# Fitting a minibinder to an ACR family protein

A tryptophan, with its broad indole ring, marked the site, sitting beside a phenylalanine in a loop-rich surface of an ACR family protein from Xanthomonadales. Its partner was a helical minibinder of 83 residues. Every structure here was computed, and every verdict came from a predicted interface rather than a measured affinity.

The target: MKTWFLAVLVLLAGCANAASPTYTPVTVVLHGQRFSVELATDNAQRQRGLMMRQSLPADHGMLFVFPRTEPQAFWMKNTLIPLDMLYFDAARQLVSMQLSVPPCRADPCPVYPSEGPARYVLELSGGTARRTGVQPGDELKIEGEIGPVR

The starting binder: MMTEEDLKELLEKIQSYKGGGPLVSEFISEVMEEISEKYSEEELEELAEILEKIMEKNKDDPPFFQLVKFFYKVVKFELEKRR

Predicted complex (target, then binder):
Amino acid sequence: MKTWFLAVLVLLAGCANAASPTYTPVTVVLHGQRFSVELATDNAQRQRGLMMRQSLPADHGMLFVFPRTEPQAFWMKNTLIPLDMLYFDAARQLVSMQLSVPPCRADPCPVYPSEGPARYVLELSGGTARRTGVQPGDELKIEGEIGPVR
Amino acid sequence: MMTEEDLKELLEKIQSYKGGGPLVSEFISEVMEEISEKYSEEELEELAEILEKIMEKNKDDPPFFQLVKFFYKVVKFELEKRR
């Protein structure tokens, strides 16, 4: 029996392994604060985003990952709670933010462009970035596996 | 060359899109690919000026203004890449 498999097993067997789920959700660290994130790494996941969420914990968010680094635009279609949108470049440095963006309740929904090219976008509950003290140029640290990006 | 009317039609098309989060509509992707592949540097400079004028005319229509601003950023990004 392979020790590595047991260390990882994590997976299956075993209950000694509560563990590993979902296996270690992805955590991001930004300005010294830790956030658990749901990943959006393909078009279907990104299109769903945080639509229809009634609430979002202050230490939880969604990390959108794109296959290319380029200007991005987000909107609040079908989004029920205010969000902070944080745009990061390929080096994972913060390039711009849109803070406490209000829900869109009727078409046409406005878009919220990044000020520069972005590879990662972090959405947090509205007001979180201000409370955390995030500044342009801050680095996003990502702990855990992102997996394939499409 | 992309026109104001083209962009208004695009805004209308994307409103039928049911996704949230990023604008990942195929219509947006097609325009972004055209900008990266079809226009020369000189044509992109001209397009940037056109988009600025469209933004100036439409400051009081935020959804359209913001869409045009997004494409202005895309054009500027493409120009910077080529230089």
């Amino acid at each position: 029996m392979k020790t590595w498999f047991l260390a990882v097993l994590v997976l299956l067997a075993g209950c000694a392994n509560a563990a590993s789920p979902t296996y270690t959700p992805v955590t991001v660290v930004l300005h010294g604060q830790r956030f658990s994130v749901e990943l959006a790494t393909d078009n279907a996941q990104r299109q769903r985003g945080l639509m229809m969420r009634q609430s979002l914990p202050a230490d939880h968010g969604m990390l959108f990952v794109f296959p290319r680094t380029e200007p991005q635009a987000f909107w609040m279609k079908n989004t029920l709670i205010p969000l902070d949108m944080l745009y990061f470049d390929a080096a994972r440095q913060l390039v711009s933010m849109q803070l406490s963006v209000p829900p869109c309740r009727a078409d046409p929904c406005p878009v919220y462009p990044s000020e520069g090219p972005a590879r990662y976008v972090l959405e947090l509950s509205g007001g979180t970035a201000r409370r955390t003290g995030v500044q342009p140029g801050d680095e996003l640290k990502i702990e855990g596996e992102i997996g394939p990006v499409r | 060359m992309m026109t104001e009317e083209d962009l208004k039609e695009l805004l209308e098309k994307i409103q039928s899109y049911k996704g949230g989060g990023p604008l990942v509509s195929e219509f947006i992707s097609e325009v972004m690919e055209e900008i990266s592949e079809k226009y020369s540097e000189e044509e992109l400079e001209e397009l940037a000026e056109i988009l600025e004028k469209i933004m100036e005319k439409n400051k009081d229509d935020p959804p359209f203004f913001q869409l045009v601003k997004f494409f202005y950023k895309v054009v500027k990004f493409e120009l910077e890449k080529r230089r």

That tryptophan was the target's Trp75. At the outset, the binder's Pro22 lay against neighboring Phe74, while its fourth helix ran along the target's Pro71, Pro108, Val111 and Pro113. Each design was built from, and compared with, the best so far, called the parent sequence. Throughout, replaced residues belong to the binder and their contact partners to the target.

## The binder's loop and its flanking helices

We begin with methionine in place of Leu23, a loop residue that grazed Ala73 and Trp75, and phenylalanine in place of Met32, which had no lasting contact. Predicted affinity decreased sharply. Met23 only brushed Ala73, Phe74 and Trp75, and Phe32 skimmed Glu70 and Pro71. Such light contacts did not explain the drop.

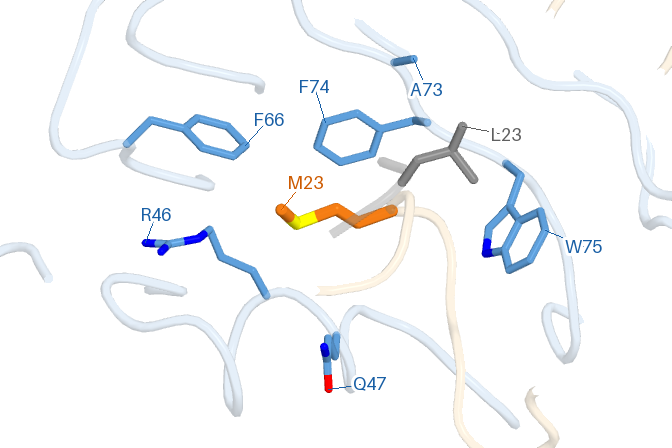
Methionine in place of Leu23 near Ala73, Phe74 and Trp75, with the old side chain gray, the new one orange and target residues blue. Each close-up shows one of several predicted models, with close polar atoms joined by dashes; the description keeps to bonds found in a majority of the models.

Next came alanine in place of Gly20, which lightly touched Gln47, Met51 and Lys77, and serine in place of Leu23. The predicted effect was positive, and this became the parent sequence. Ala20 packed against Trp75 and Lys77, Ser23 against Phe74, and the binder's Glu26 and Ser29 gained hydrogen bonds to Asn43 and Glu70, respectively. Small side chains may have let the loop settle closer, though neither replacement was tested alone.

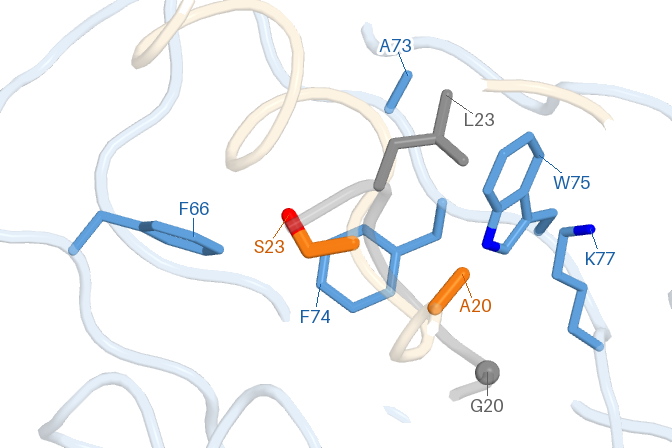
Alanine in place of Gly20 and serine in place of Leu23, with the target's Phe74, Trp75 and Lys77.

One design combined isoleucine in place of Tyr17, which rested on Leu12, with lysine in place of Ser25, which hydrogen-bonded to Gln72 and the Ala73 backbone. It was expected to reduce affinity greatly. Ile17 made a backbone hydrogen bond to Lys77, while Lys25 traded serine's bonds for a salt bridge with Glu70. Lysine was probably too long for so close an approach.

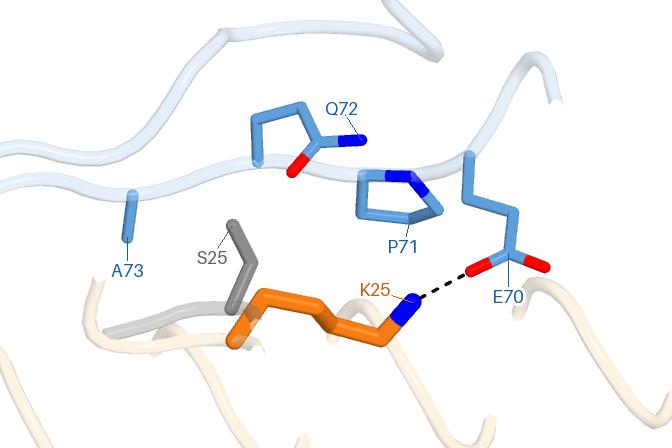
Lysine in place of Ser25, with the target's Glu70, Gln72 and Ala73.

Asparagine in place of Asp6, which had no steady partner, came with proline in place of Lys73, which packed on Pro71 and hydrogen-bonded to the Ser114 backbone. The predicted effect was strongly negative. Asn6 remained unengaged, Pro73 hardly reached Pro71, and the binder shifted. Proline lacks a backbone amide hydrogen and may have distorted the fourth helix.

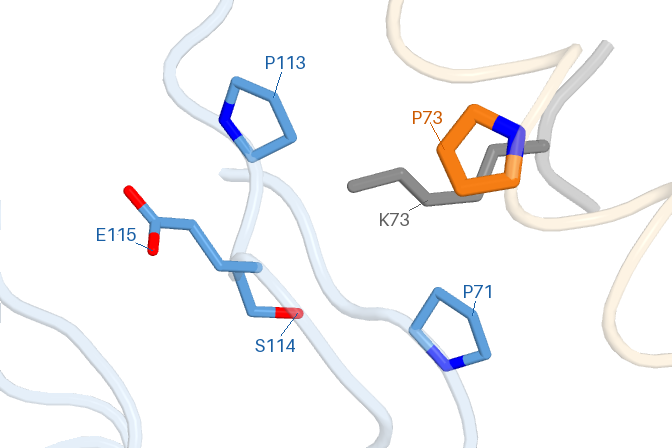
Proline in place of Lys73, with the target's Pro71 and Ser114.

What about glutamine in place of Ile14, which grazed Trp75, and aspartate in place of Glu26, which hydrogen-bonded to Asn43 and formed a salt bridge with Arg46? Predicted affinity fell steeply. Gln14 packed on Trp75, and Asp26 kept the salt bridge but lost Asn43. The binder moved, breaking its Pro22 backbone bond to Trp75. Aspartate, one carbon shorter, perhaps could not reach both partners.

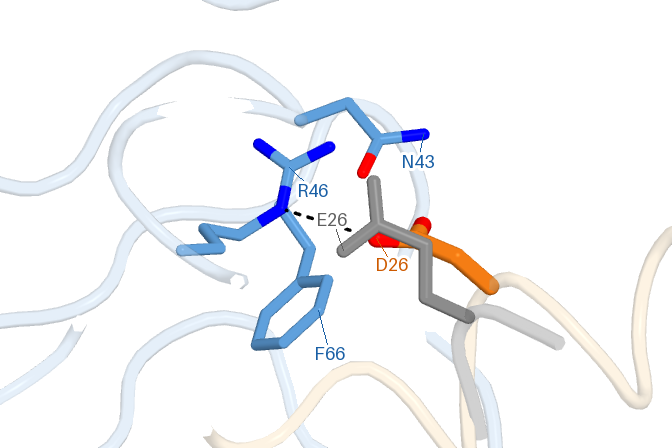
Aspartate in place of Glu26, with the target's Asn43 and Arg46.

## The second and fourth helices

Aspartate in place of Glu33 and arginine in place of Lys53 changed residues that had no steady target contact. Together they were expected to enhance affinity, giving a new parent sequence. Asp33 formed a salt bridge with Arg68, while Arg53 still had no partner. The shorter acid, presumably holding its charge in a better position, was the likelier contributor, although it was not isolated.

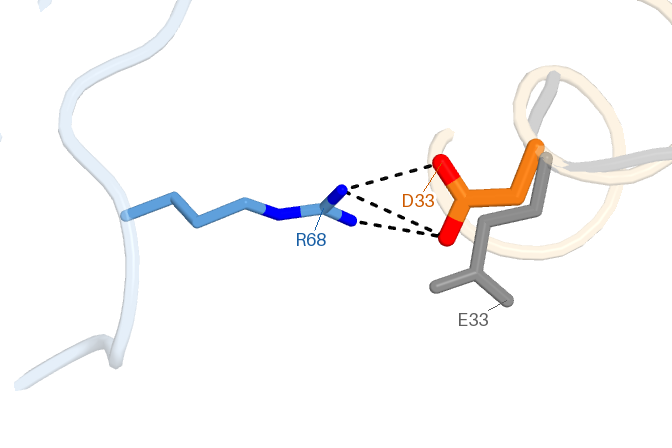
Aspartate in place of Glu33, with the target's Arg68.

Then came glycine in place of Ser25, the partner of Gln72 and Ala73, and arginine in place of Lys73, the partner of Pro71 and Ser114. Predicted affinity decreased greatly. Gly25 held no stable contact, and Arg73 kept the Ser114 bond but packed on Glu115 instead of Pro71. The binder's Pro22 also slipped off Arg46, Gln47 and Met51, suggesting that a shifted pose had unseated the loop.

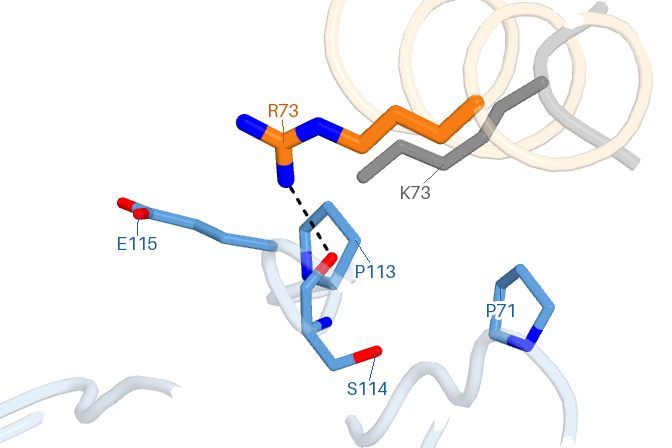
Arginine in place of Lys73, with the target's Pro71, Ser114 and Glu115.

Tyrosine in place of Glu26, which engaged Asn43, Arg46 and Phe66, was paired with glutamine in place of Pro63, which lay on Pro108. The predicted effect was large and negative. Gln63 packed on Pro108 and Pro110, and Tyr26 on Asn43 and Gln47. The ring probably made a poor substitute for glutamate's hydrogen bond and salt bridge.

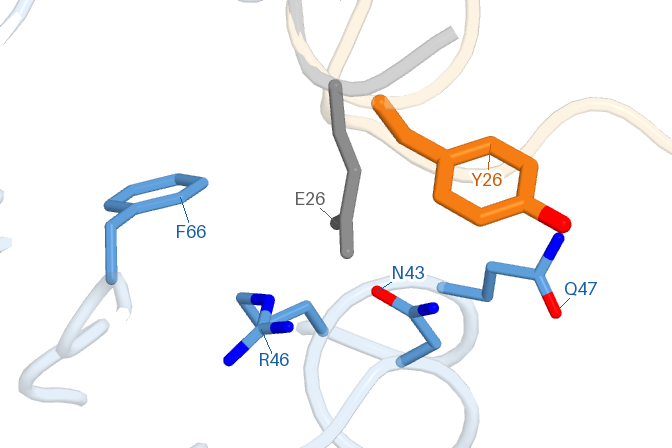
Tyrosine in place of Glu26, with the target's Asn43, Arg46 and Gln47.

Glycine in place of Ser25 returned, now with glutamine in place of Glu26, altering the residues that held Gln72 and Ala73, and Asn43 and Arg46. Predicted affinity was essentially unchanged, and the parent sequence stayed. Gly25 retained the backbone bond with Ala73, while Gln26 hydrogen-bonded to Asn43 and Arg46. Apparently, neither serine's hydroxyl nor glutamate's charge was indispensable here, since backbone pairing and an amide of glutamate's length could serve.

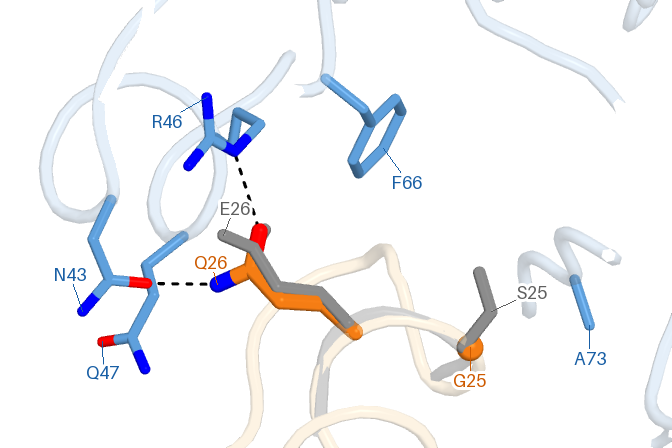
Glycine in place of Ser25 and glutamine in place of Glu26, with the target's Asn43, Arg46 and Ala73.

Consider tyrosine in place of Ser23, which lay against Phe66 and Phe74, with valine in place of Phe70, which covered Pro71, Gln72, Ala73 and Pro113. This design was expected to reduce affinity substantially. Tyr23 packed on Gln47, Val70 reached only Ala73 and Pro113, and the binder shifted. Crowding in the loop and lost coverage at the helix could both have contributed.

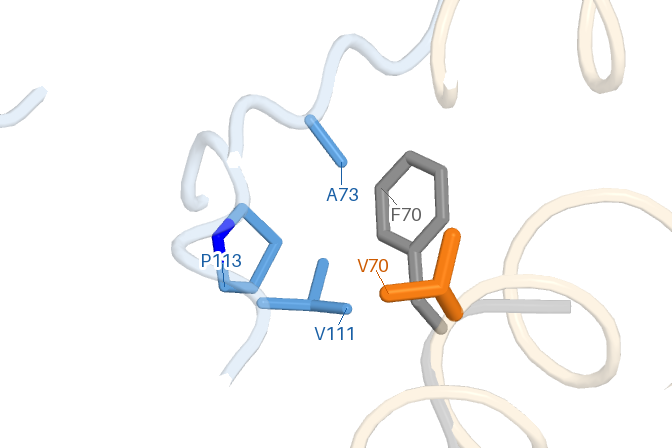
Valine in place of Phe70, with the target's Ala73 and Pro113.

Glutamate in place of Gln15 accompanied glutamine in place of Pro63. Both old residues packed on Pro108, and Gln15 also made a backbone hydrogen bond to Lys77. Predicted affinity dropped sharply. Yet those contacts survived, and Gln63 added Pro110. The binder's Ser23 left Phe66, but the contacts offered no clear explanation for so large a change.

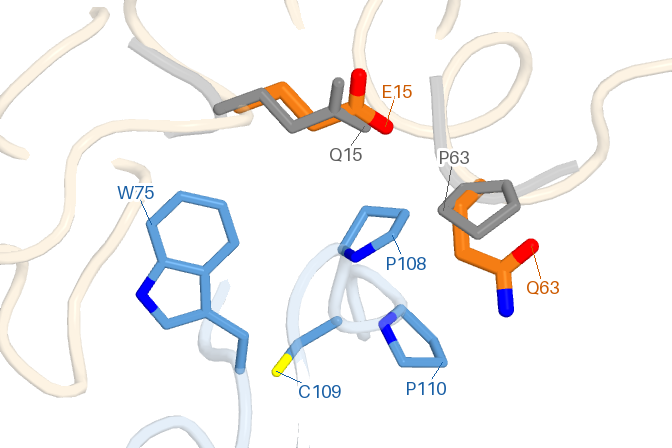
Glutamate in place of Gln15 and glutamine in place of Pro63, with the target's Pro108 and Pro110.

Another design had threonine in place of Glu26, the partner of Asn43 and Arg46, and leucine in place of Phe70, which spanned Pro71 to Ala73 and Pro113. The predicted effect was strongly negative. Thr26 merely packed on Asn43 and Gln47, and Leu70 lost both prolines. Threonine likely lacked the reach, and leucine the flat aromatic face that suits proline rings.

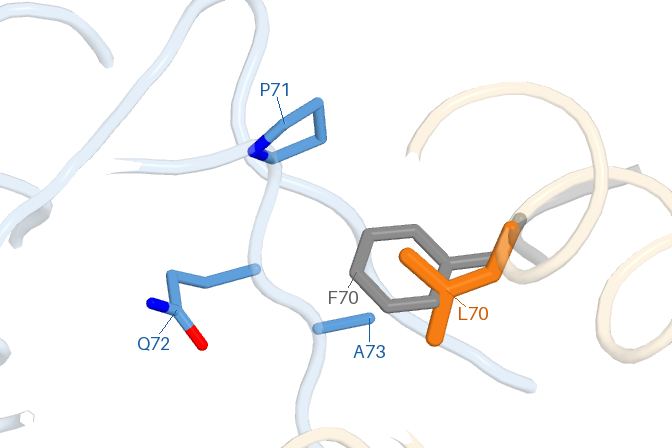
Leucine in place of Phe70, with the target's Pro71, Gln72 and Ala73.

## The target's aromatic patch and its surroundings

Asparagine in place of Ser23, which touched Phe66 and Phe74, joined leucine in place of Glu26, which bonded to Asn43 and Arg46. Predicted affinity decreased. Asn23 kept both phenylalanines, but Leu26 only packed on Gln47. A hydrocarbon side chain cannot hydrogen-bond, which plausibly accounted for the decline.

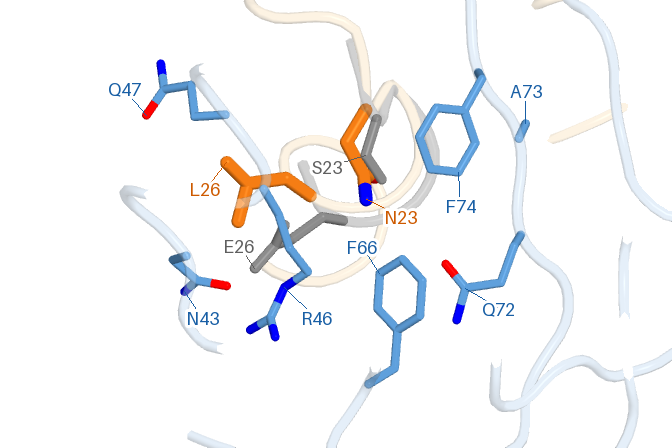
Asparagine in place of Ser23 and leucine in place of Glu26, with the target's Gln47, Phe66 and Phe74.

Now take tyrosine in place of Pro22 and tryptophan in place of Ser23. The proline nestled among Arg46, Gln47, Met51, Phe64 and Phe74 and paired backbones with Trp75, while the serine touched Phe66 and Phe74. The combination was expected to reduce affinity. Tyr22 packed on Arg46, Phe66 and Phe74, and Trp23 on Trp75, but the binder shifted and lost backbone bonds to Trp75 and Ala73. The large rings probably pushed the chains apart.

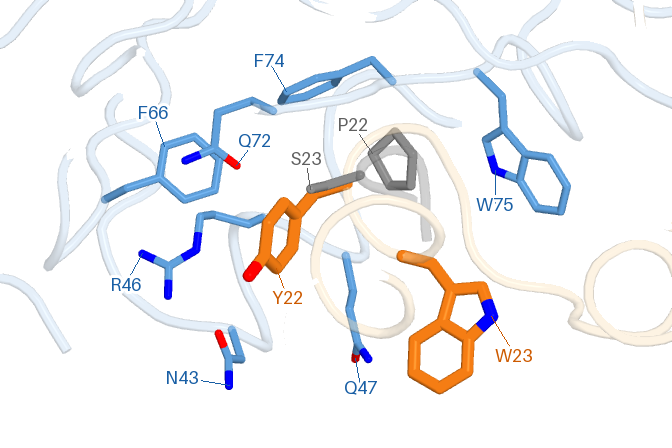
Tyrosine in place of Pro22 and tryptophan in place of Ser23, with the target's Arg46, Phe66, Phe74 and Trp75.

Asparagine in place of Pro22, in that same pocket, came with glutamine in place of Lys73, which held Pro71 and Ser114. The predicted effect was negative. Asn22 hydrogen-bonded to the backbones of Gln47, Leu50 and Trp75 but no longer packed on Arg46 or Met51, and Gln73 only grazed Pro113. The added bonds perhaps could not repay the loss of proline's rigidity and lysine's contacts.

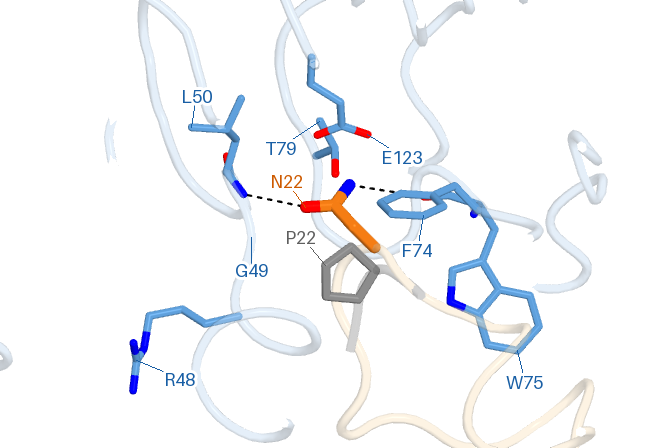
Asparagine in place of Pro22, with the target's Leu50, Phe74 and Trp75.

## Along the helical faces

Glutamate in place of Asp33, the salt-bridge partner of Arg68, was combined with isoleucine in place of Val74, which brushed Pro71. Predicted affinity decreased markedly. Ile74 packed on Pro71, while Glu33 again found no steady partner. This supported a preference for the shorter acid, although isoleucine's extra bulk may also have mattered.

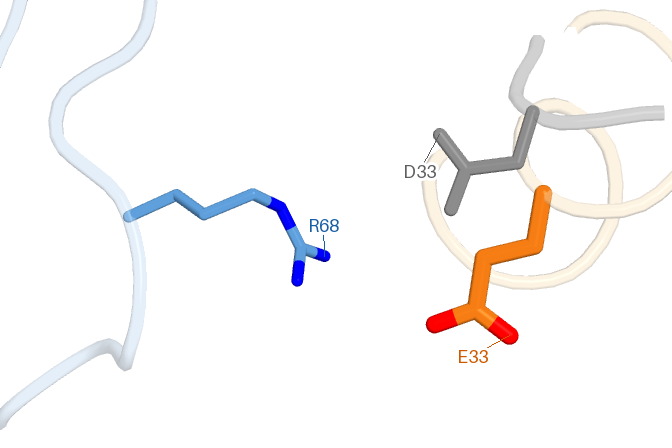
Glutamate in place of Asp33, with the target's Arg68.

Asparagine in place of Ser23, beside Phe66 and Phe74, reappeared with phenylalanine in place of Val24, which paired backbones with Ala73 and packed on Ala73, Phe74, Trp75 and Val111. The design was expected to reduce affinity severely. Asn23 kept its packing and bonded to the Arg46 backbone, but Phe24 retained only Trp75 and Val111, and the binder moved. The ring was likely too large for valine's niche.

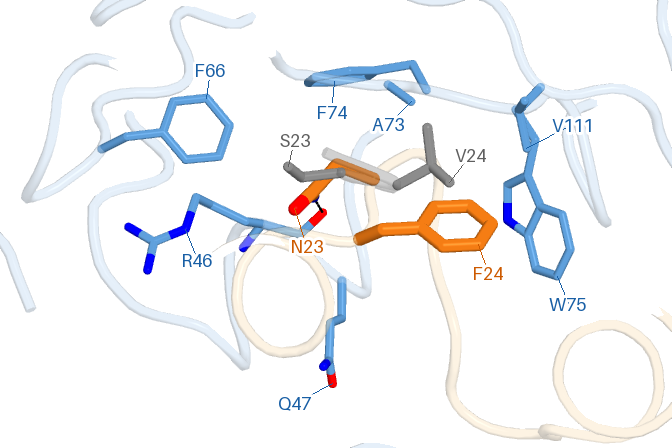
Asparagine in place of Ser23 and phenylalanine in place of Val24, with the target's Arg46, Phe74, Trp75 and Val111.

Arginine in place of Leu67, which packed on Val111, came with arginine in place of Phe70, which covered Pro71, Gln72, Ala73 and Pro113. The predicted effect was heavily negative. No reliable binding arrangement emerged, so new contacts could not be assigned. Burying charges against this largely nonpolar surface was probably too costly.

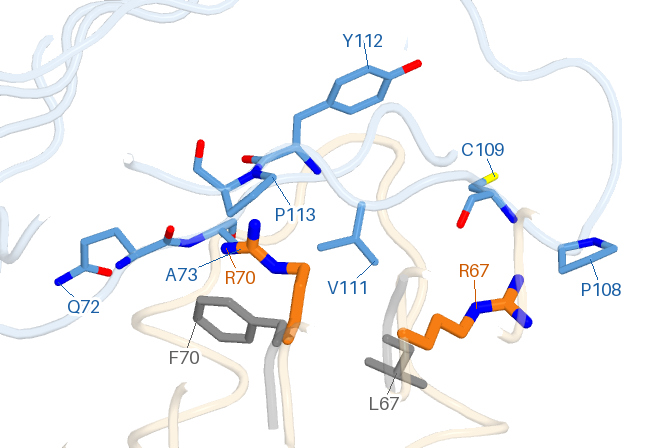
Arginine in place of Leu67 and of Phe70, overlaid on the earlier pose with the target's Ala73, Val111 and Pro113.

## What the target wanted

The best design overall carried Ala20, Ser23, Asp33 and Arg53. Its modelled interface was confident, and its predicted affinity far exceeded that of the starting binder.

The final binder: MMTEEDLKELLEKIQSYKGAGPSVSEFISEVMDEISEKYSEEELEELAEILERIMEKNKDDPPFFQLVKFFYKVVKFELEKRR

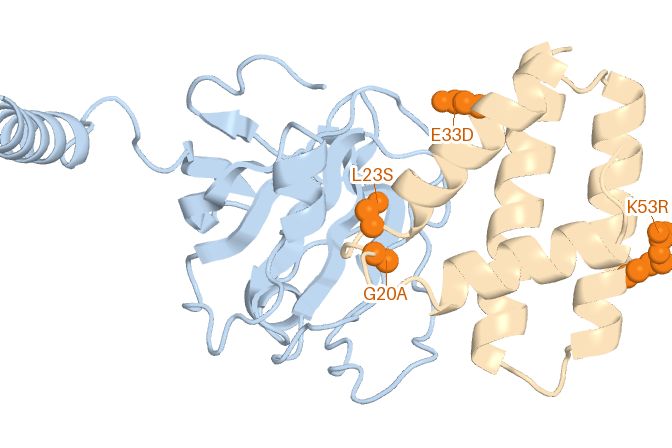
The whole final complex, with the target pale blue, the binder pale orange and side chains that differ from the start as orange spheres.

Because replacements came in pairs, preferences at single positions remained inferences. The predictions favored a compact binder segment of Ala20, Gly21, Pro22, Ser23, Val24 and Ser25, small enough to lie against the target's aromatic rings and bond to the backbone around Ala73 and Trp75. They favored a long polar side chain at binder position 26, glutamate or possibly glutamine, for the target's Asn43 and Arg46, and a short acid at position 33 for its Arg68.

On the binder's fourth helix, the predictions favored nonpolar Pro63 and Leu67 against the target's Pro108 and Val111, aromatic Phe70 across its Pro71 and Pro113, and Lys73 reaching its Ser114 backbone. They argued against bulky side chains at binder positions 22 to 25, short or nonpolar ones at 26, smaller ones at 70, charges at 67 and 70, and proline in the middle of that helix.